The target is the Gcp-like domain-containing protein from the Microgenomates group.

Target sequence: MRLYIDTSDAEKVEVVLKKDSQEIDTKVAKNRYGSQVLLYLITDLLKMNTLEFRDLKEIEVNTGPGSFTGLRVGVSVANALGLALNILVNGKKQEVNLRYT

Starting antibody Fv, numbered sequentially along each chain: VH: EVQLVESGGGLVQPGGSLRLSCAASGFTVSLYKMNWVRQAPGKGLEWVGEIKASFAGSTTHYAESVKGRFTISRDDSKNSLYLQMNSLKTEDTAVYYCARLGRIRVSYPGGRQYTHPWGQGTTVTVSS VL: DIVMTQTPLSLSVTPGQPASISCKSSQSLDDPYGVNSLNWVLQKPGQSPQRLIYEYYERDSGVPDRFSGSGSGTDFTLKISRVEAEDVGVYYCMQRRNPPTFGQGTKLEIK

This is the structural model for those sequences.
């Protein structure tokens, strides 16, 4: 199971639950920022699908271009989850960085 | 192409049984929570029940009006969903839809699109 | 179960004029952070239902920008800025938490 995090839009936060190449479910929050909101969205998305964090095998995160403030939150949460769960983020064991272009 | 096609509707007497089928194409049905929704003649939409994805244990839940009489199942090898209806009542007369109430994202040459597939429905008439 | 109540149940609109449909839930659909699971569905005459608005504000693919959703807590609104003949049908609000529930529907007709 993969989790995709997109915080590149200044006006919304999107999280997507995927299996292989298929999108299973999504949650979106408008005009919301911060790691607490993002973590809540992820937790709610997993709960709605009868999953737990340990069921995640990989994290994908949008690193840009887009909202700098939003991207920082998304990348930070993705890296923290990758470390805590010992799983890949954007296919890597090491932290991913923001892209400014 | 994402598509849901219901079949198996018909006329049945009260107390009878009927099995509806829903064939899915363009996506793997076992990866999604799937729903049956019905619409009585001249009435609104009513949720009937759900079956969760295989990774969520394929557990089922039902509306109180059908609990104990209806059973939802899935055949992964046929990419198909079923609704077994027993002890049918005249109040069960409706068009029955299978549907994904969440969204499914598909890729097209022009980008990505989200779809919310509903079948075209199959009619069940319970009458003496 | 969360009861969804729509008003009005019927609406007759002159083409080009705005329309507004209200949906009220018996419980807040917001979480501590104000996220919710409200959707709007249209059933055109003789057709299967189709989704218009995902999570109260995001239009599905192919939905014209004259459709917009708003609201929070227990009160939600679907607006059509300029009604067109193709907009006729029955509009349902729906929440997709457990169990999913629908409003009674609002029939939109053209005068």
């Amino acid at each position: 199971m993969r989790l995709y995090i997109d915080t590149s839009d200044a006006e919304k936060v999107e999280v997507v639950l995927k299996k292989d190449s298929q999108e299973i479910d999504t949650k979106v929050a408008k005009n919301r920022y911060g790691s607490q909101v993002l973590l809540y969205l992820i937790t709610d998305l997993l709960k709605m699908n009868t999953l737990e964090f340990r069921d995640l095998k990989e994290i994908e995160v949008n690193t840009g271009p887009g909202s700098f403030t939003g991207l920082r939150v998304g990348v930070s949460v993705a890296n923290a989850l990758g470390l805590a769960l010992n799983i890949l983020v954007n296919g890597k064991k090491q932290e991913v960085n923001l892209r400014y272009t | 192409e994402v598509q849901l096609v219901e079949s198996g509707g018909g006329l049945v007497q009260p107390g009878g049984s009927l099995r509806l089928s829903c064939a899915a194409s363009g996506f793997t049905v076992s990866l999604y929570k799937m729903n049956w929704v019905r619409q009585a003649p001249g009435k609104g939409l009513e949720w009937v029940g759900e079956i969760k994805a295989s990774f969520a244990g394929s557990t089922t839940h039902y509306a109180e009006s059908v609990k104990g009489r209806f059973t939802i199942s899935r055949d992964d090898s046929k990419n198909s969903l079923y609704l077994q209806m027993n002890s049918l009542k005249t109040e069960d007369t409706a068009v029955y839809y299978c549907a994904r109430l969440g969204r499914i994202r598909v890729s097209y040459p022009g980008g990505r699109q989200y779809t919310h597939p509903w079948g075209q429905g199959t009619t069940v008439t319970v009458s003496s | 179960d969360i009861v969804m109540t729509q008003t009005p149940l019927s609406l007759s609109v002159t083409p080009g004029q705005p329309a507004s449909i209200s949906c009220k839930s018996s419980q807040s659909l917001d979480d501590p952070y104000g996220v919710n699971s409200l959707n709007w569905v249209l059933q055109k005459p003789g057709q299967s239902p189709q989704r218009l608005i995902y999570e109260y504000y995001e239009r599905d693919s192919g939905v014209p920008d004259r459709f917009s959703g708003s609201g929070s807590g227990t009160d939600f609104t679907l607006k059509i800025s300029r009604v067109e003949a193709e907009d006729v049908g029955v509009y349902y609000c729906m929440q997709r938490r457990n169990p999913p529930t629908f409003g009674q529907g609002t029939k939109l007709e053209i005068k």

Nothing here is measured; every structure and every effect on binding is a model's prediction.

## Light-chain S37R

The candidate carries light-chain S37R and is predicted to bind about as tightly as the starting design. The model cannot place the antibody reliably with either serine or arginine at this CDR-L1 position, so there are no dependable contacts to compare. The starting design remains the current lead.

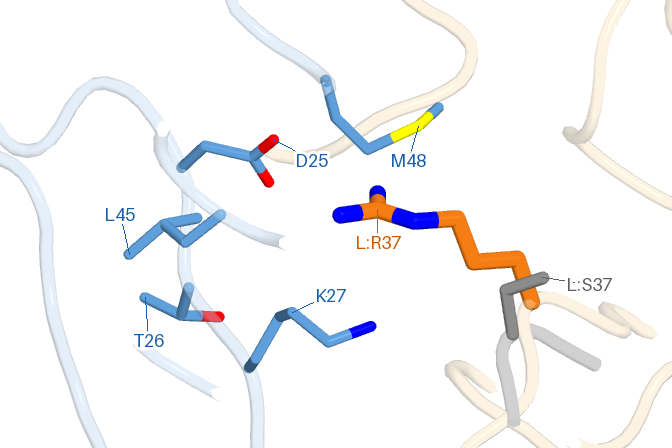
Light-chain S37R with target Asp25, Lys27 and Met48, showing the old side chain in gray, the new one in orange and target residues in blue. Dashes in these pictures mark polar contacts in a single prediction; the discussion ignores those that don't recur across predictions.

## Light-chain D31G

With light-chain D31G, predicted affinity roughly matches that of the current lead. The edit removes a negative charge from CDR-L1 and allows its backbone more freedom, but the binding orientation stays uncertain. Light-chain Asp31 is retained.

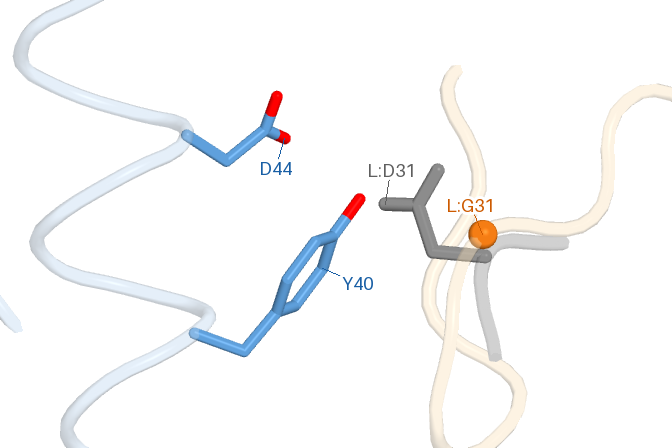
Light-chain D31G with target Tyr40 and Asp44.

## Heavy-chain R103N

Heavy-chain R103N is a winner for predicted binding. The previously uncertain complex now has a defined arrangement: the backbone of Asn103, in CDR-H3, hydrogen-bonds to target Asp25 and Thr26, and the residue rests against Thr26. One of these bonds joins main chain to main chain, which requires a close approach to the target strand. The long, charged arginine plausibly hinders that approach. This candidate becomes the current lead.

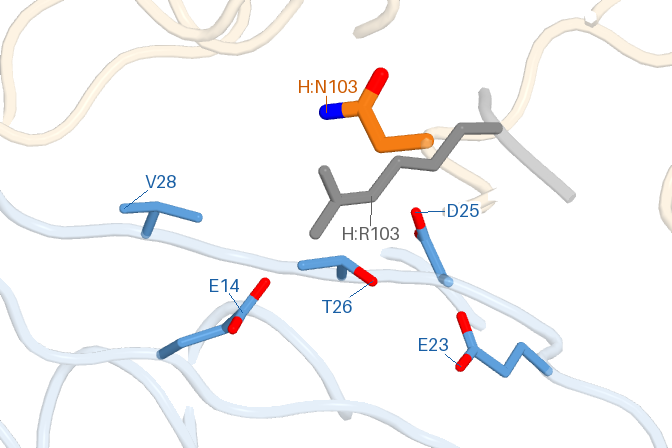
Heavy-chain R103N with target Glu23, Asp25 and Thr26.

## Light-chain E58F

The edit under evaluation is light-chain E58F, and the result is a far tighter predicted binder than the current lead. In CDR-L2, Glu58 forms a salt bridge with target Lys12 and touches Val28. Phenylalanine gives up the ion pair but lies across target Lys12, Val28, Ala29 and Lys30. Lysines have long hydrocarbon stems, and covering this patch with a ring is probably worth more than the salt bridge. Heavy-chain contacts also shift, with Leu31 reaching target Gln22 as Tyr32 loses its hydrogen bond there. The edit is carried forward.

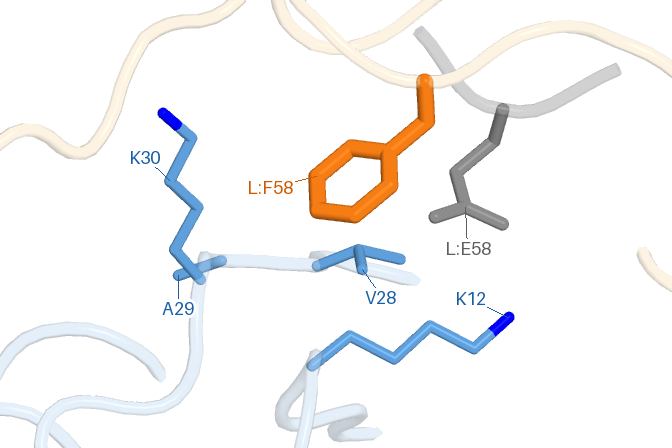
Light-chain E58F with target Lys12, Val28, Ala29 and Lys30.

## Heavy-chain I104V

With heavy-chain I104V, computed affinity rises above that of the current lead. Both residues sit against target Glu23, so the direct contact does not explain the gain. Next door in CDR-H3, Arg105 moves away from the like charge of target Lys18, while also losing touch with Val16. Relief of that repulsion may contribute. The edit is kept.

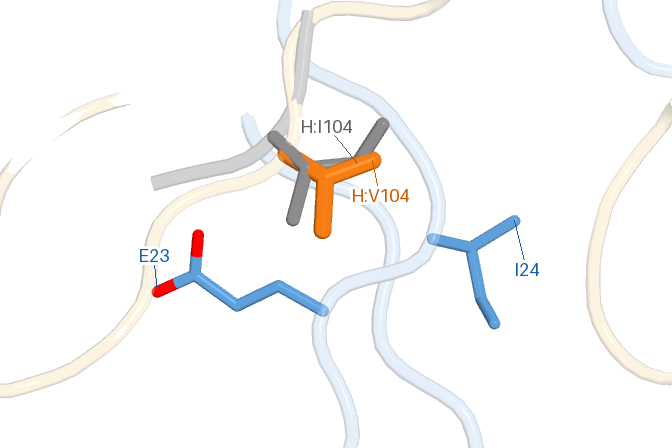
Heavy-chain I104V with target Glu23 and Ile24.

## Heavy-chain Y114V and light-chain Y57D

Heavy-chain Y114V with light-chain Y57D is a losing pair for predicted binding. In CDR-H3, Tyr114 hydrogen-bonds to target Glu14 and leans on Thr26, whereas valine makes no lasting contact. In CDR-L2, Asp57 keeps the contact tyrosine makes with target Lys30 and adds a salt bridge. The loss of either aromatic ring could outweigh that new attraction, but the two effects cannot be separated. Neither edit is kept.

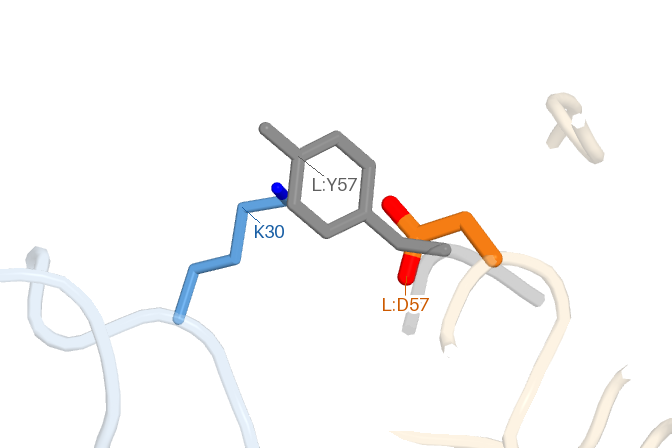
Light-chain Y57D with target Lys30.

## Heavy-chain N103L

This candidate carries heavy-chain N103L and is modelled to bind about as tightly as the current lead. Leucine cannot make asparagine's side-chain hydrogen bond to the backbone of target Thr26, yet it preserves the packing and the bonds from its own backbone to Asp25 and Thr26. This suggests that the earlier gain comes from removing arginine more than from adding an amide. Heavy-chain Asn103 stays.

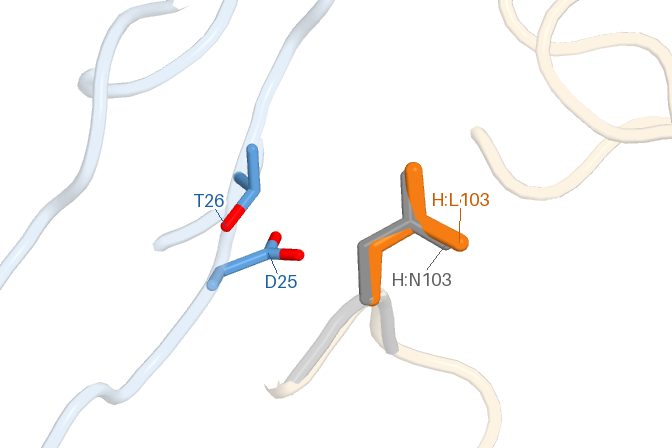
Heavy-chain N103L with target Asp25 and Thr26.

## Heavy-chain L31N

With heavy-chain L31N, predicted affinity is about level with the current lead. Leu31 in CDR-H1 nestles against target Lys19 and Gln22, and asparagine hydrogen-bonds to the same two residues. Both partners have carbon stems and polar tips, which may be why either kind of contact serves. The current lead is unchanged.

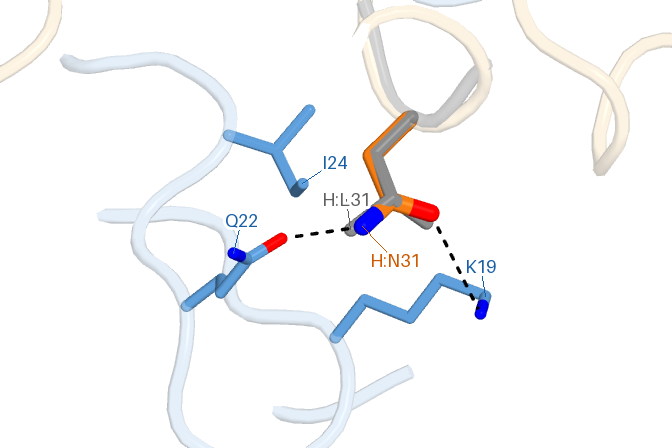
Heavy-chain L31N with target Lys19, Gln22 and Ile24.

## Light-chain V35F and R97E

Together, light-chain V35F and R97E lose ground in predicted binding. Val35 in CDR-L1 meets the target helix at Tyr40 and Leu41. The larger phenylalanine keeps Leu41 but trades Tyr40 for Ala29, Arg32 and Val37, and light-chain Asp31 and Tyr33 each lose an interaction with the helix. In CDR-L3, Glu97 turns arginine's salt bridge with target Asp44 into a repulsion, although it removes a positive charge near target Lys27. Bulk, charge reversal or both may be responsible, and both edits are dropped.

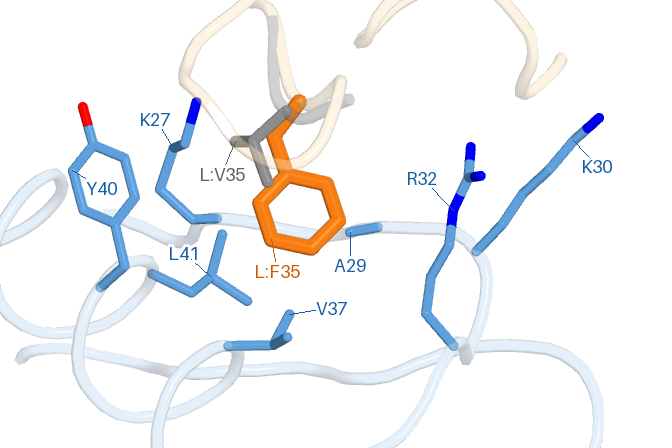
Light-chain V35F with target Ala29, Arg32, Val37, Tyr40 and Leu41.

## Light-chain V35I and Y56I

Here the edits are light-chain V35I and Y56I, and the candidate is expected to bind about as well as the current lead. Ile35, branched like valine, touches the same target Tyr40 and Leu41, though light-chain Asp31 loses its hydrogen bond to Tyr40. Tyr56 in CDR-L2 only grazes target Lys30, so little seems to be sacrificed when isoleucine makes no stable contact. Neither edit is adopted.

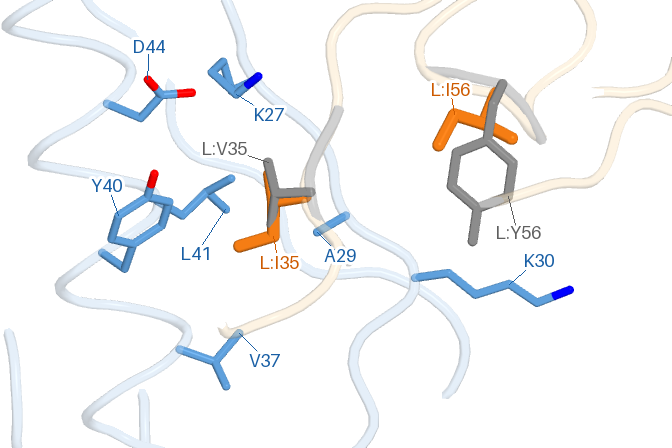
Light-chain V35I and Y56I with target Lys30, Tyr40 and Leu41.

## Heavy-chain Y32I and light-chain Y33N

With heavy-chain Y32I and light-chain Y33N, predicted affinity falls below that of the current lead. In CDR-H1, isoleucine still touches target Ile24 but lacks tyrosine's packing against Glu23 and its hydrogen bond to that residue's backbone. In CDR-L1, asparagine retains contacts with target Arg32, Val37 and Tyr40 but lets go of Gln36. Each tyrosine supplies both a broad surface and a far-reaching hydroxyl, so either loss could matter. Both tyrosines stay.

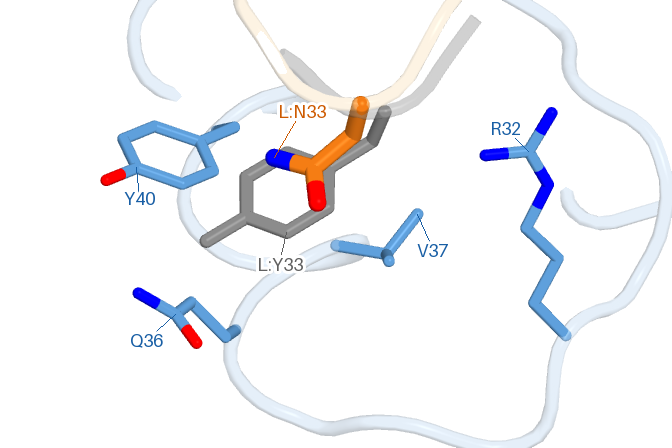
Light-chain Y33N with target Arg32, Gln36, Val37 and Tyr40.

## Light-chain R97Y

Light-chain R97Y is neutral for predicted binding. Arg97 has mixed surroundings, attracted by target Asp44 and repelled by Lys27. Tyrosine gives up both interactions and settles against target Met48, apparently an even trade. The salt bridge therefore looks replaceable, and its loss alone is unlikely to explain the result with V35F and R97E. The current lead keeps arginine.

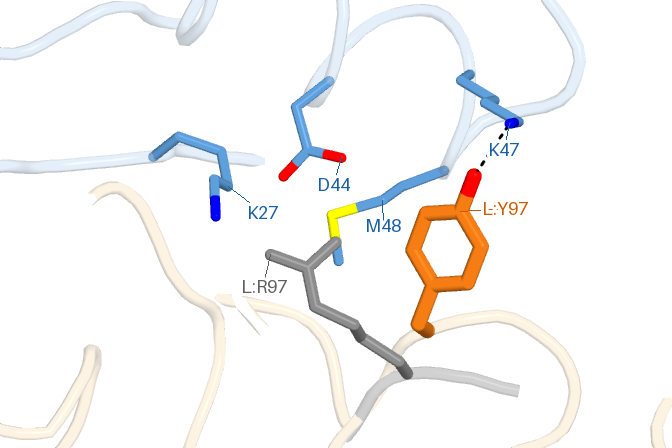
Light-chain R97Y with target Lys27, Asp44 and Met48.

## Heavy-chain R105S and light-chain Y57V

This candidate combines heavy-chain R105S with light-chain Y57V and is a looser predicted binder than the current lead. Arg105 in CDR-H3 forms salt bridges with target Glu14 and Glu23, while serine offers only a hydrogen bond to Glu23. Heavy-chain Arg112 picks up a bridge to Glu14, and light-chain Val57 still touches target Lys30. Weaker charge pairing is a plausible cause, though the missing tyrosine ring may also count. Both edits are set aside.

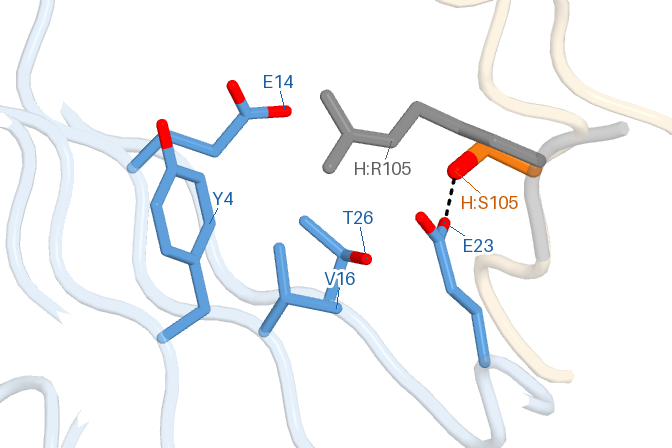
Heavy-chain R105S with target Glu14, Val16 and Glu23.

## Heavy-chain P109G and Y114F

With heavy-chain P109G and Y114F, modelled affinity increases over the current lead. Phe114 keeps a ring against target Thr26 without tyrosine's hydrogen bond to Glu14, so that bond appears dispensable. Neither proline nor glycine at 109 holds a contact with the target, but glycine may let CDR-H3 relax. Light-chain Asn36 also gains a backbone hydrogen bond to target Lys27, and light-chain Arg97 reaches Met48. Neither edit can be credited alone, and both are carried forward.

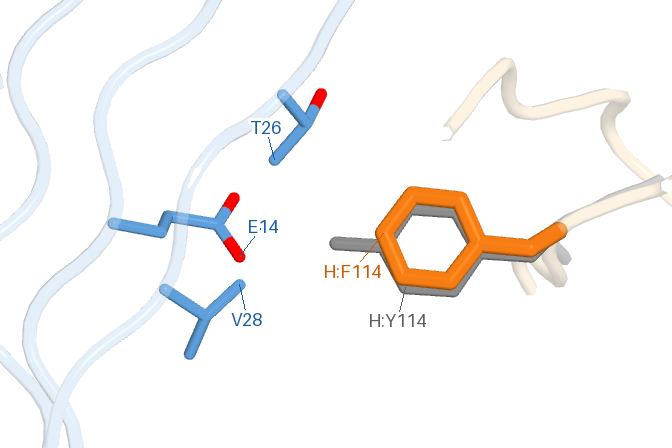
Heavy-chain Y114F with target Glu14, Thr26 and Val28.

## Heavy-chain V104F and F114R

Heavy-chain V104F with F114R loses by a wide margin in predicted binding. Val104 lightly brushes target Glu23 and Ile24, and phenylalanine merely skims Thr26 instead. Arg114 finds no stable contact to replace the ring on Thr26. Heavy-chain Arg112 also loses its salt bridge to target Glu23, and light-chain Asn36 and Glu55 lose interactions with Lys27. Changes on both chains suggest a shifted fit, which either edit could cause. Neither is kept.

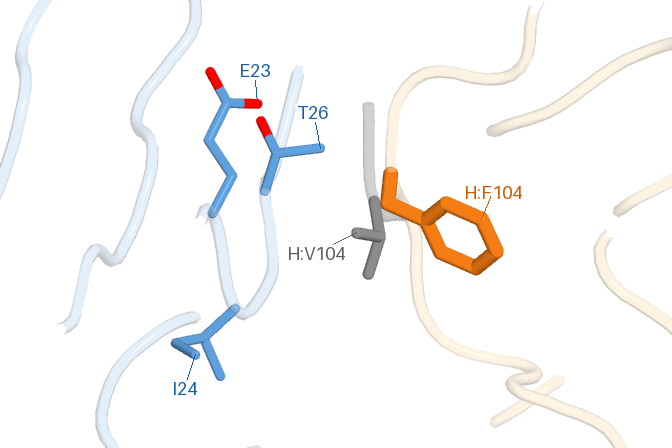
Heavy-chain V104F with target Glu23, Ile24 and Thr26.

## What the predictions favor

The best design of the series carries heavy-chain R103N, I104V, P109G and Y114F with light-chain E58F. It has a confidently modelled interface and is predicted to bind far better than the start.

Its sequence: VH: EVQLVESGGGLVQPGGSLRLSCAASGFTVSLYKMNWVRQAPGKGLEWVGEIKASFAGSTTHYAESVKGRFTISRDDSKNSLYLQMNSLKTEDTAVYYCARLGNVRVSYGGGRQFTHPWGQGTTVTVSS VL: DIVMTQTPLSLSVTPGQPASISCKSSQSLDDPYGVNSLNWVLQKPGQSPQRLIYEYYFRDSGVPDRFSGSGSGTDFTLKISRVEAEDVGVYYCMQRRNPPTFGQGTKLEIK

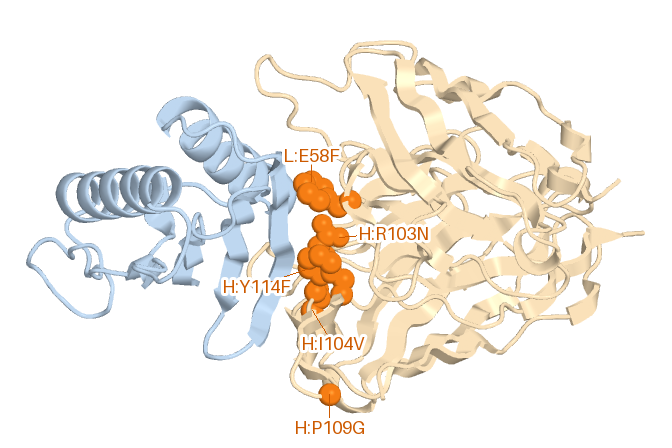
The whole final complex, with the target in pale blue, the binder in pale orange and side chains that differ from the start as orange spheres.

The predictions favor a binder that lies close along the target strand from Glu23 to Lys30. Single edits give the clearest support: phenylalanine at light-chain 58 over target Lys12 and Val28 to Lys30, an uncharged asparagine or leucine at heavy-chain 103 with its backbone bonded to the strand, and a compact valine at heavy-chain 104.

Paired edits support the rest less directly. On the heavy chain, they favor Tyr32 against target Glu23 and Ile24, Arg105 between target Glu14 and Glu23, and Phe114 on target Thr26, accompanied by Gly109 in the same loop. On the light chain, they favor Tyr33 and a valine or isoleucine at 35 against the target helix, with Tyr57 on target Lys30. Heavy-chain 31 accepts leucine or asparagine, and light-chain 97 accepts arginine or tyrosine.

The predictions argue against arginine at heavy-chain 103 and glutamate at light-chain 58. They also disfavor combinations that strip away contacting rings, or that join extra bulk to a new charge, as at light-chain 35 and 97 or heavy-chain 104 and 114. Although this surface is rich in charges, close backbone pairing and well-seated rings appear to serve it better than simply adding salt bridges.